The target is the POTRA domain of chloroplastic protein TOC75-3 from Arabidopsis thaliana.

Target sequence: DITQLVIQFQDKLGNVVEGNTQVPVVRRELPKQLRQGYVFNIEAGKKALSNINSLGLFSNIEVNPRPDEKNEGGIIVEIKLKEL

Starting nanobody, numbered sequentially along the chain: QVQLVESGGGLVQAGGSLRLSCAASGRISRFNVMGWYRQAPGKQRELVAAINDDRITSYGDFVKGRFTISRGNAKNTVYLQMNSLSVEDTAVYYCAASLIVRLGGVDPREEDFNYWGQGTQVTVSS

Co-folded model of the target and the binder:
């Protein structure tokens, strides 16, 4: 199950920065299946990536699942965004 | 040029109280999470408390209700009220901050924190 969703903005060098895009703008593009308590679904991840890309605000978008080492069987969905 | 500055540390007798303060300077308008870590000699650094922009909090298990984290009225200011201190609370306390957004609450991971203060010593005597 998804235990966390993480959003981070990055500069062109990959450093975490304070983004100019408001978080709710990105959050609205996440399908309902990408929520805490749902089983991670690759198609939901692809839909999120497609929806976020359609905003035209980012040069690079990553939607990466990874194991949540604090919660056995848990998945963290990391969303990494590079703004134009 | 972001700087986190801690204050309020010092020497206190067991059973006593201290209030730590931390303020951030620089261009960051809002950190998504701020918190406190501590490190005693020979031990790994461990979470004491964290608070997100919505004022949702998380505490290390050892806190057991003795400490309270709060955000100040000024942006990027946090406090740690420490009550019922024991010798085991002796450590350097570090303010830390993160720009990473975790949806649905605060679940701080040490690697999320890219901004750290220099630390303030808290010493509890018996």

None of these binders has been made or assayed, so all structures and outcomes are predictions.

Problem: With the starting nanobody as the template, what happens when its CDR3 loop receives D107Y and P108Y?

Solution: Predicted affinity is about the same, and the template stays. D107 hydrogen-bonds to target Q4 and forms a salt bridge with target K70, which P108 only grazes. Neither tyrosine keeps a stable contact, but the binder adopts a different pose, so the trial says little about either position.

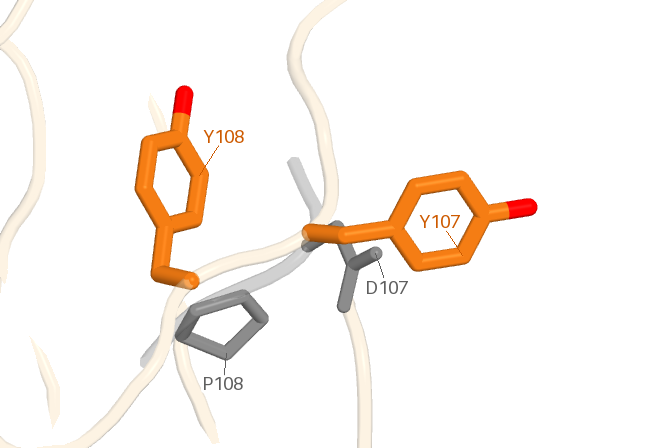
D107Y and P108Y, with the old binder overlaid on the new pose, old side chains gray and new ones orange; target residues, blue in close-ups, are too distant to appear. The close-ups each come from a single predicted structure, whose polar contacts are dashed; the text counts only contacts that most of the models share.

Problem: How does L103Y, also in CDR3, compare with the template?

Solution: The modelled interface deteriorates. Both residues make a backbone hydrogen bond with target L5 and rest against target L5 and R27, but tyrosine trades target I7 for V23. In CDR1, binder S29 and R30 lose their backbone bonds to target E18, which may account for the cost.

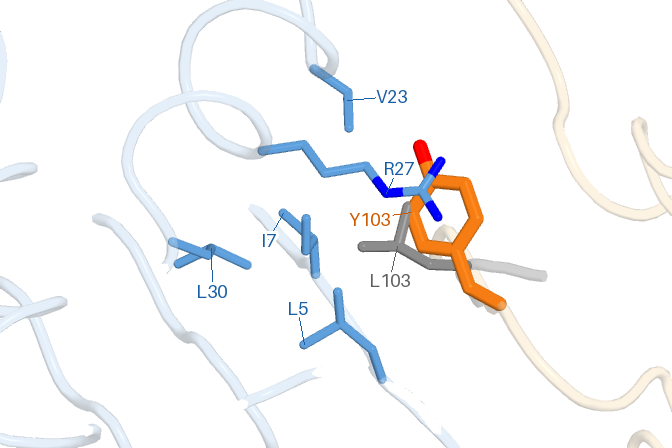
L103Y beside target L5, I7, V23 and R27.

Problem: What does D107T do on its own?

Solution: Predicted affinity is lower. Neutral threonine cannot replace the salt bridge to target K70, and here it only brushes target Q4, to which aspartate hydrogen-bonds. Those losses plausibly contribute.

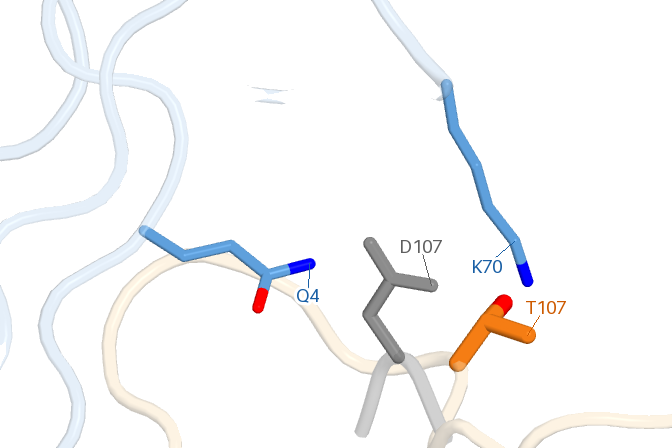
D107T with target Q4 and K70.

Problem: What follows from S29L in CDR1 with R109S in CDR3?

Solution: The pair lowers predicted affinity, so the starting nanobody remains the template. L29 keeps a backbone bond to target E18 but lacks the hydroxyl for serine's side-chain bond. S109 gives up arginine's salt bridge to target D68. Either loss could be responsible.

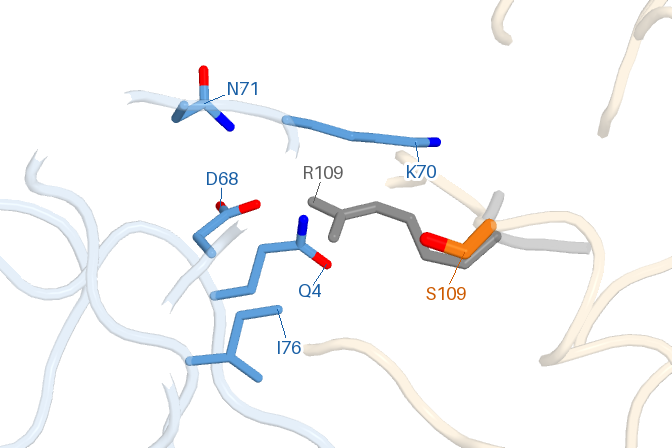
R109S near target D68, K70 and N71.

Problem: What if L103Y and D107T are made together?

Solution: The modelled interface improves slightly, and both changes enter the template. Y103 keeps the backbone bond to target L5 and the packing against target L5 and R27, while T107 gives up aspartate's bonds to target Q4 and K70 and has no lasting partner. Binder N114 gains contact with target V16. These contacts do not readily explain why two separately unfavorable changes help in combination.

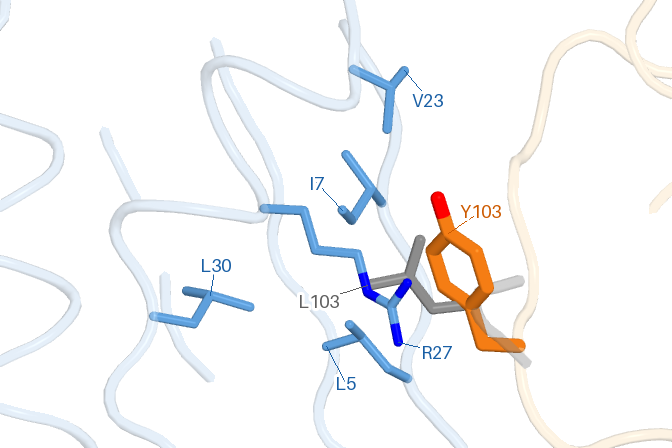
L103Y among target L5, I7, V23 and R27.

Problem: How does the template respond to V101I and R102Q in CDR3?

Solution: Predicted affinity hardly moves, so neither is kept. I101 preserves the backbone bond to target I7 and contact with target V23, and adds packing against I7. Q102, like arginine, hydrogen-bonds to target Q4 and touches target V6. Small gains may be offset by lost bonds to target E18 and D68.

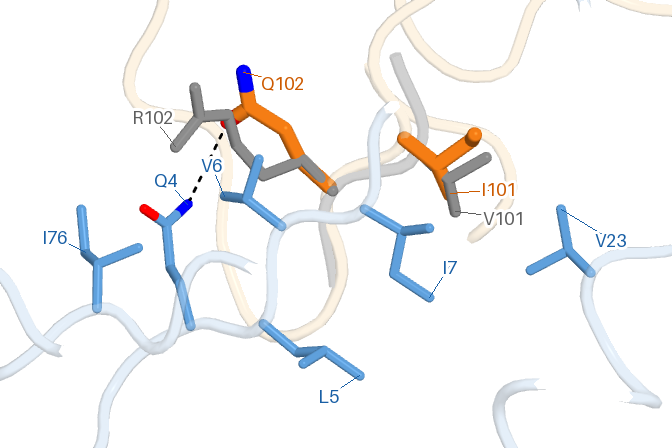
V101I and R102Q with target Q4, V6, I7 and V23.

Problem: What is the effect of R102Y?

Solution: Predicted affinity is higher, and Y102 joins the template. Tyrosine gives up the hydrogen bond to target Q4 but still lies against target V6, a nonpolar partner suited to a ring. Binder framework residues Y59 and D61 gain a backbone hydrogen bond and a salt bridge, respectively, to target K70, while CDR1 loosens from target E18. The benefit may come from this wider rearrangement.

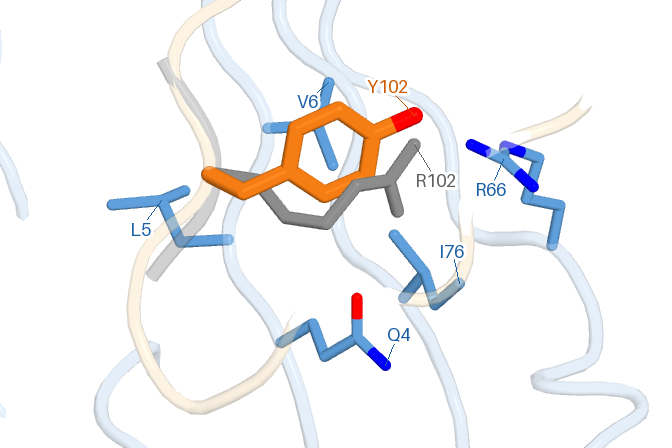
R102Y beside target Q4, V6 and R66.

Problem: How do the CDR3 changes L99V and R109Q fare?

Solution: The modelled interface deteriorates sharply. V99 touches target V16, V17 and E18, as leucine does. In this template R109 forms a salt bridge with target E78, which glutamine cannot supply, and the framework bonds to target K70 also vanish. Position 109 is the likelier cause, though the trial does not isolate it.

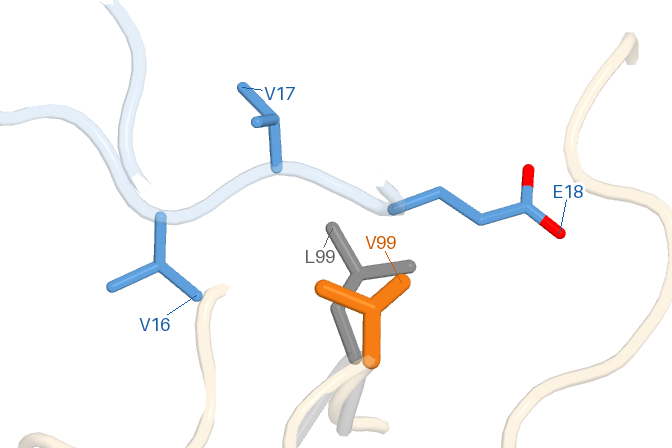
L99V against target V16, V17 and E18.

Problem: What does Y103R do?

Solution: Predicted affinity is essentially unchanged, and Y103 stays. Arginine loses the ring's packing and brings positive charge near target R27, yet it retains the backbone bond to target L5. That bond, with renewed CDR1 contacts to target E18, may explain the tolerance.

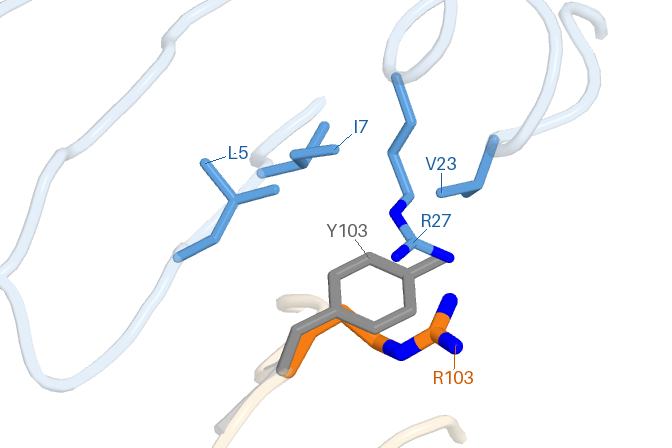
Y103R with target L5, V23 and R27.

Problem: What comes of N114Q, near the end of CDR3?

Solution: The modelled interface improves, so the template takes Q114. Both amides touch target V16, and glutamine's extra methylene may let it fit more comfortably. New packing of binder I28 on target E18 and binder T107 on target Q4 could also help.

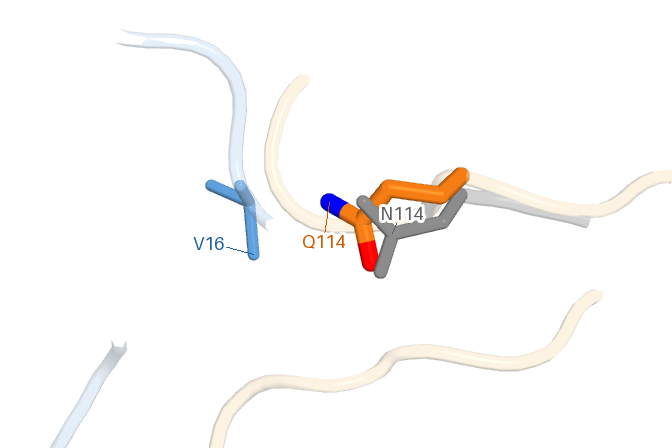
N114Q next to target V16.

Problem: How does Y103W compare?

Solution: Predicted affinity is lower. Tryptophan keeps tyrosine's contacts and also reaches target I7 and L30, so the contacts do not explain the decline. Touching more residues need not mean fitting better.

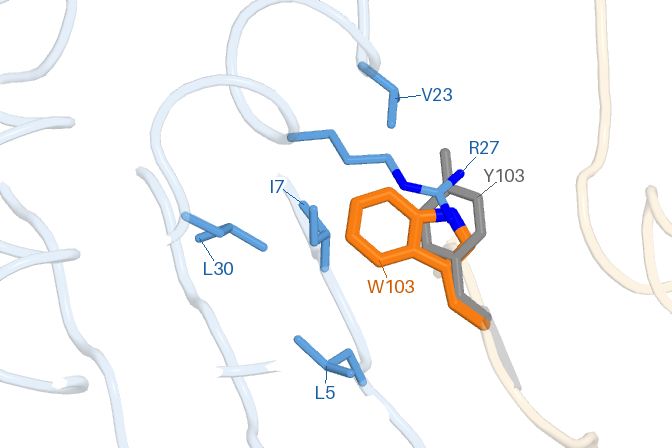
Y103W among target L5, I7, V23, R27 and L30.

Problem: What happens when R109E reverses a CDR3 charge?

Solution: The modelled interface deteriorates. Arginine pairs with target E78 despite lying near the positive target R66. Glutamate loses that bridge and sits close to target E69, where repulsion probably adds to the cost.

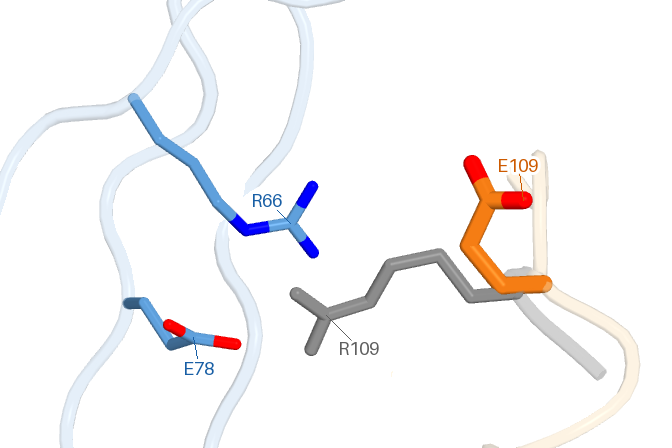
R109E with target R66 and E78.

Problem: What is the result of V106Y in CDR3?

Solution: It lowers predicted affinity. Both side chains only skim target Q4, so the effect may be indirect. Despite some new contacts, binder G104 and T107 lose backbone bonds to target Q36 and Q4, and binder I100 leaves target V16, suggesting that the ring shifts the loop.

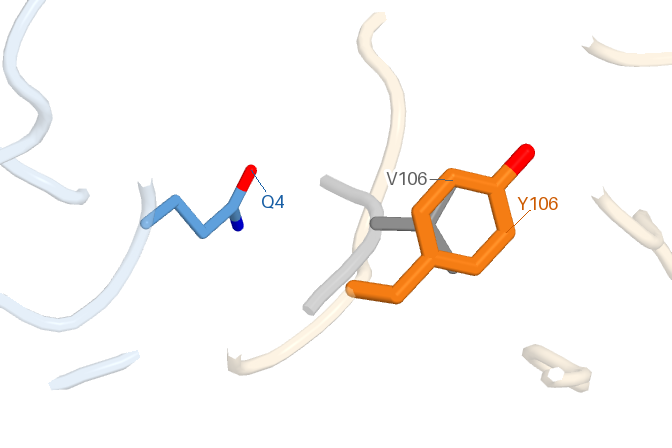
V106Y near target Q4.

Problem: How does the template respond to Y103Q?

Solution: The modelled interface holds steady, and the change is not adopted. Glutamine keeps the backbone bond to target L5 and exchanges the ring's packing for a hydrogen bond to target R27, apparently an even trade.

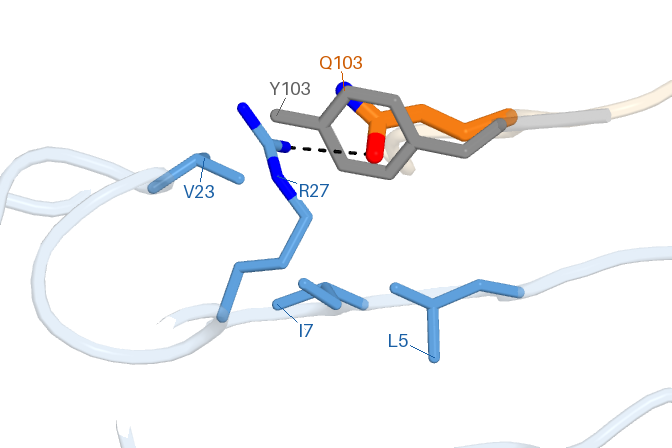
Y103Q beside target L5, V23 and R27.

Problem: What does R109D do?

Solution: Predicted affinity is far lower. The short, acidic side chain loses the bridge to target E78 and finds no stable partner, while binder T107 loses its backbone bond and packing with target Q4. Together with R109E, this suggests that a long, positive side chain suits the position.

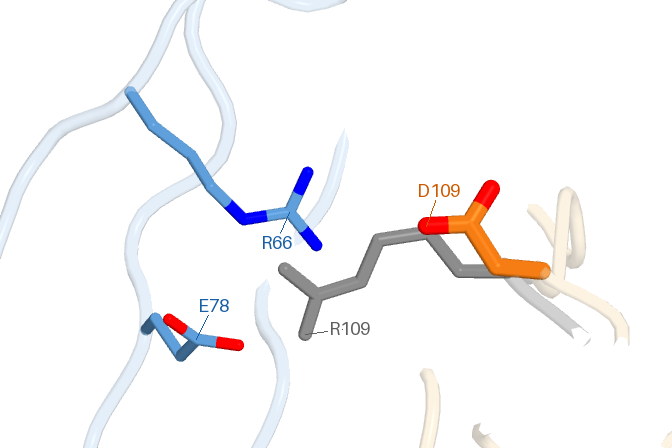
R109D with target R66 and E78.

Problem: How do L99R and G105S fare together in CDR3?

Solution: The modelled interface deteriorates greatly. R99 gains a salt bridge to target E18, and S105 hydrogen-bonds to target T3 and Q4, which glycine scarcely reaches. However, leucine's packing on target V16 and V17 disappears, as do backbone bonds from binder G104 and T107. Lost nonpolar contact or lost glycine flexibility may outweigh the new bonds.

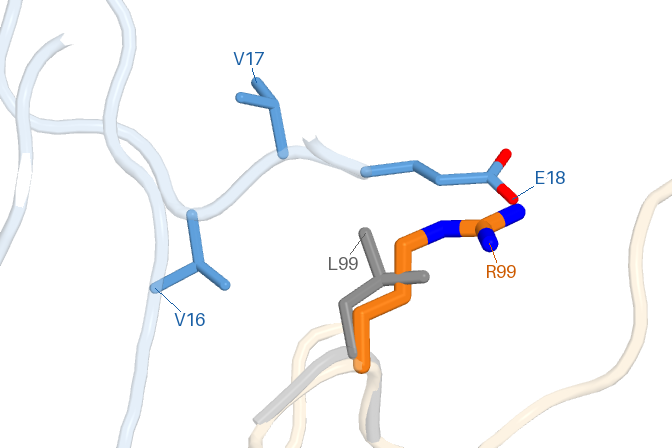
L99R against target V16, V17 and E18.

Problem: What follows from G104L in CDR3?

Solution: Predicted affinity is about level, and G104 remains. Glycine's backbone bond to target Q36 gives way to leucine packing against target Q4 and Q36, while binder G105 gains a backbone bond to target T3. Gains and losses seem to cancel.

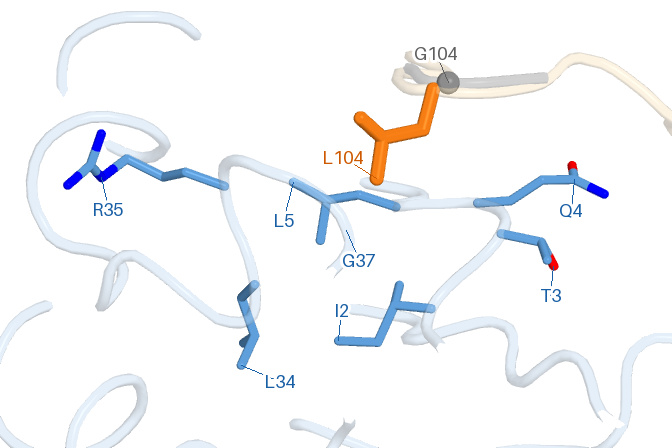
G104L near target T3, Q4, L34 and R35.

Problem: What is the effect of I100Y in CDR3?

Solution: Predicted affinity is slightly lower. Tyrosine retains isoleucine's contacts with target Q8 and V16, adding a hydrogen bond to Q8 and packing on target V6. These contacts leave the small decline unexplained.

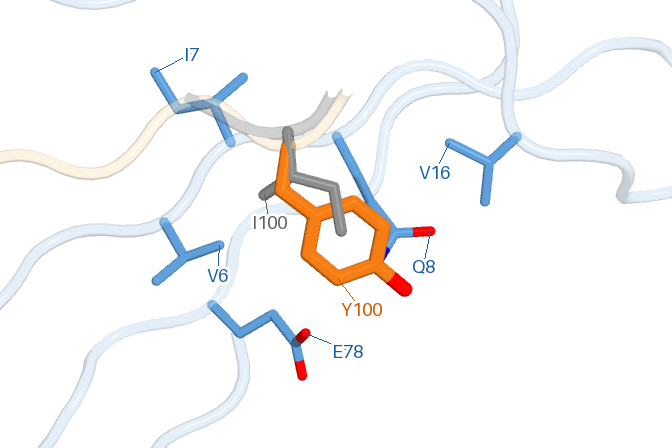
I100Y with target V6, Q8 and V16.

The best design carries R102Y, L103Y, D107T and N114Q. Its predicted affinity is far higher than that of the starting nanobody, and its interface is modelled with confidence.

Final sequence: QVQLVESGGGLVQAGGSLRLSCAASGRISRFNVMGWYRQAPGKQRELVAAINDDRITSYGDFVKGRFTISRGNAKNTVYLQMNSLSVEDTAVYYCAASLIVYYGGVTPREEDFQYWGQGTQVTVSS

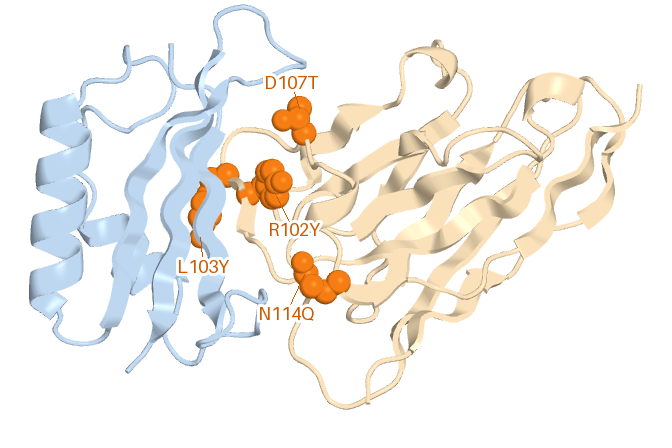
The final complex, with the target pale blue, the binder pale orange and side chains that differ from the start as orange spheres.

Against this target, the predictions favor a CDR3 whose backbone pairs with a target strand, binder 101 with target I7 and binder 103 with target L5. Around that pairing they favor aliphatic residues at 99 and 100 against target V16, tyrosine at 102 over target V6, and glutamine at 114. Arginine suits 109, where it reaches target E78, and binder S29 and D61 add polar links to target E18 and K70. Position 103 accepts tyrosine, glutamine or arginine about equally, although tyrosine's advantage over leucine appears only alongside T107.

The predictions argue against acidic residues at 109, tryptophan at 103, tyrosine at 106 and, mildly, tyrosine at 100. Replacing L99 also looks risky, though it is only changed in pairs. Extra bulk or extra contacts alone do not reliably raise predicted affinity.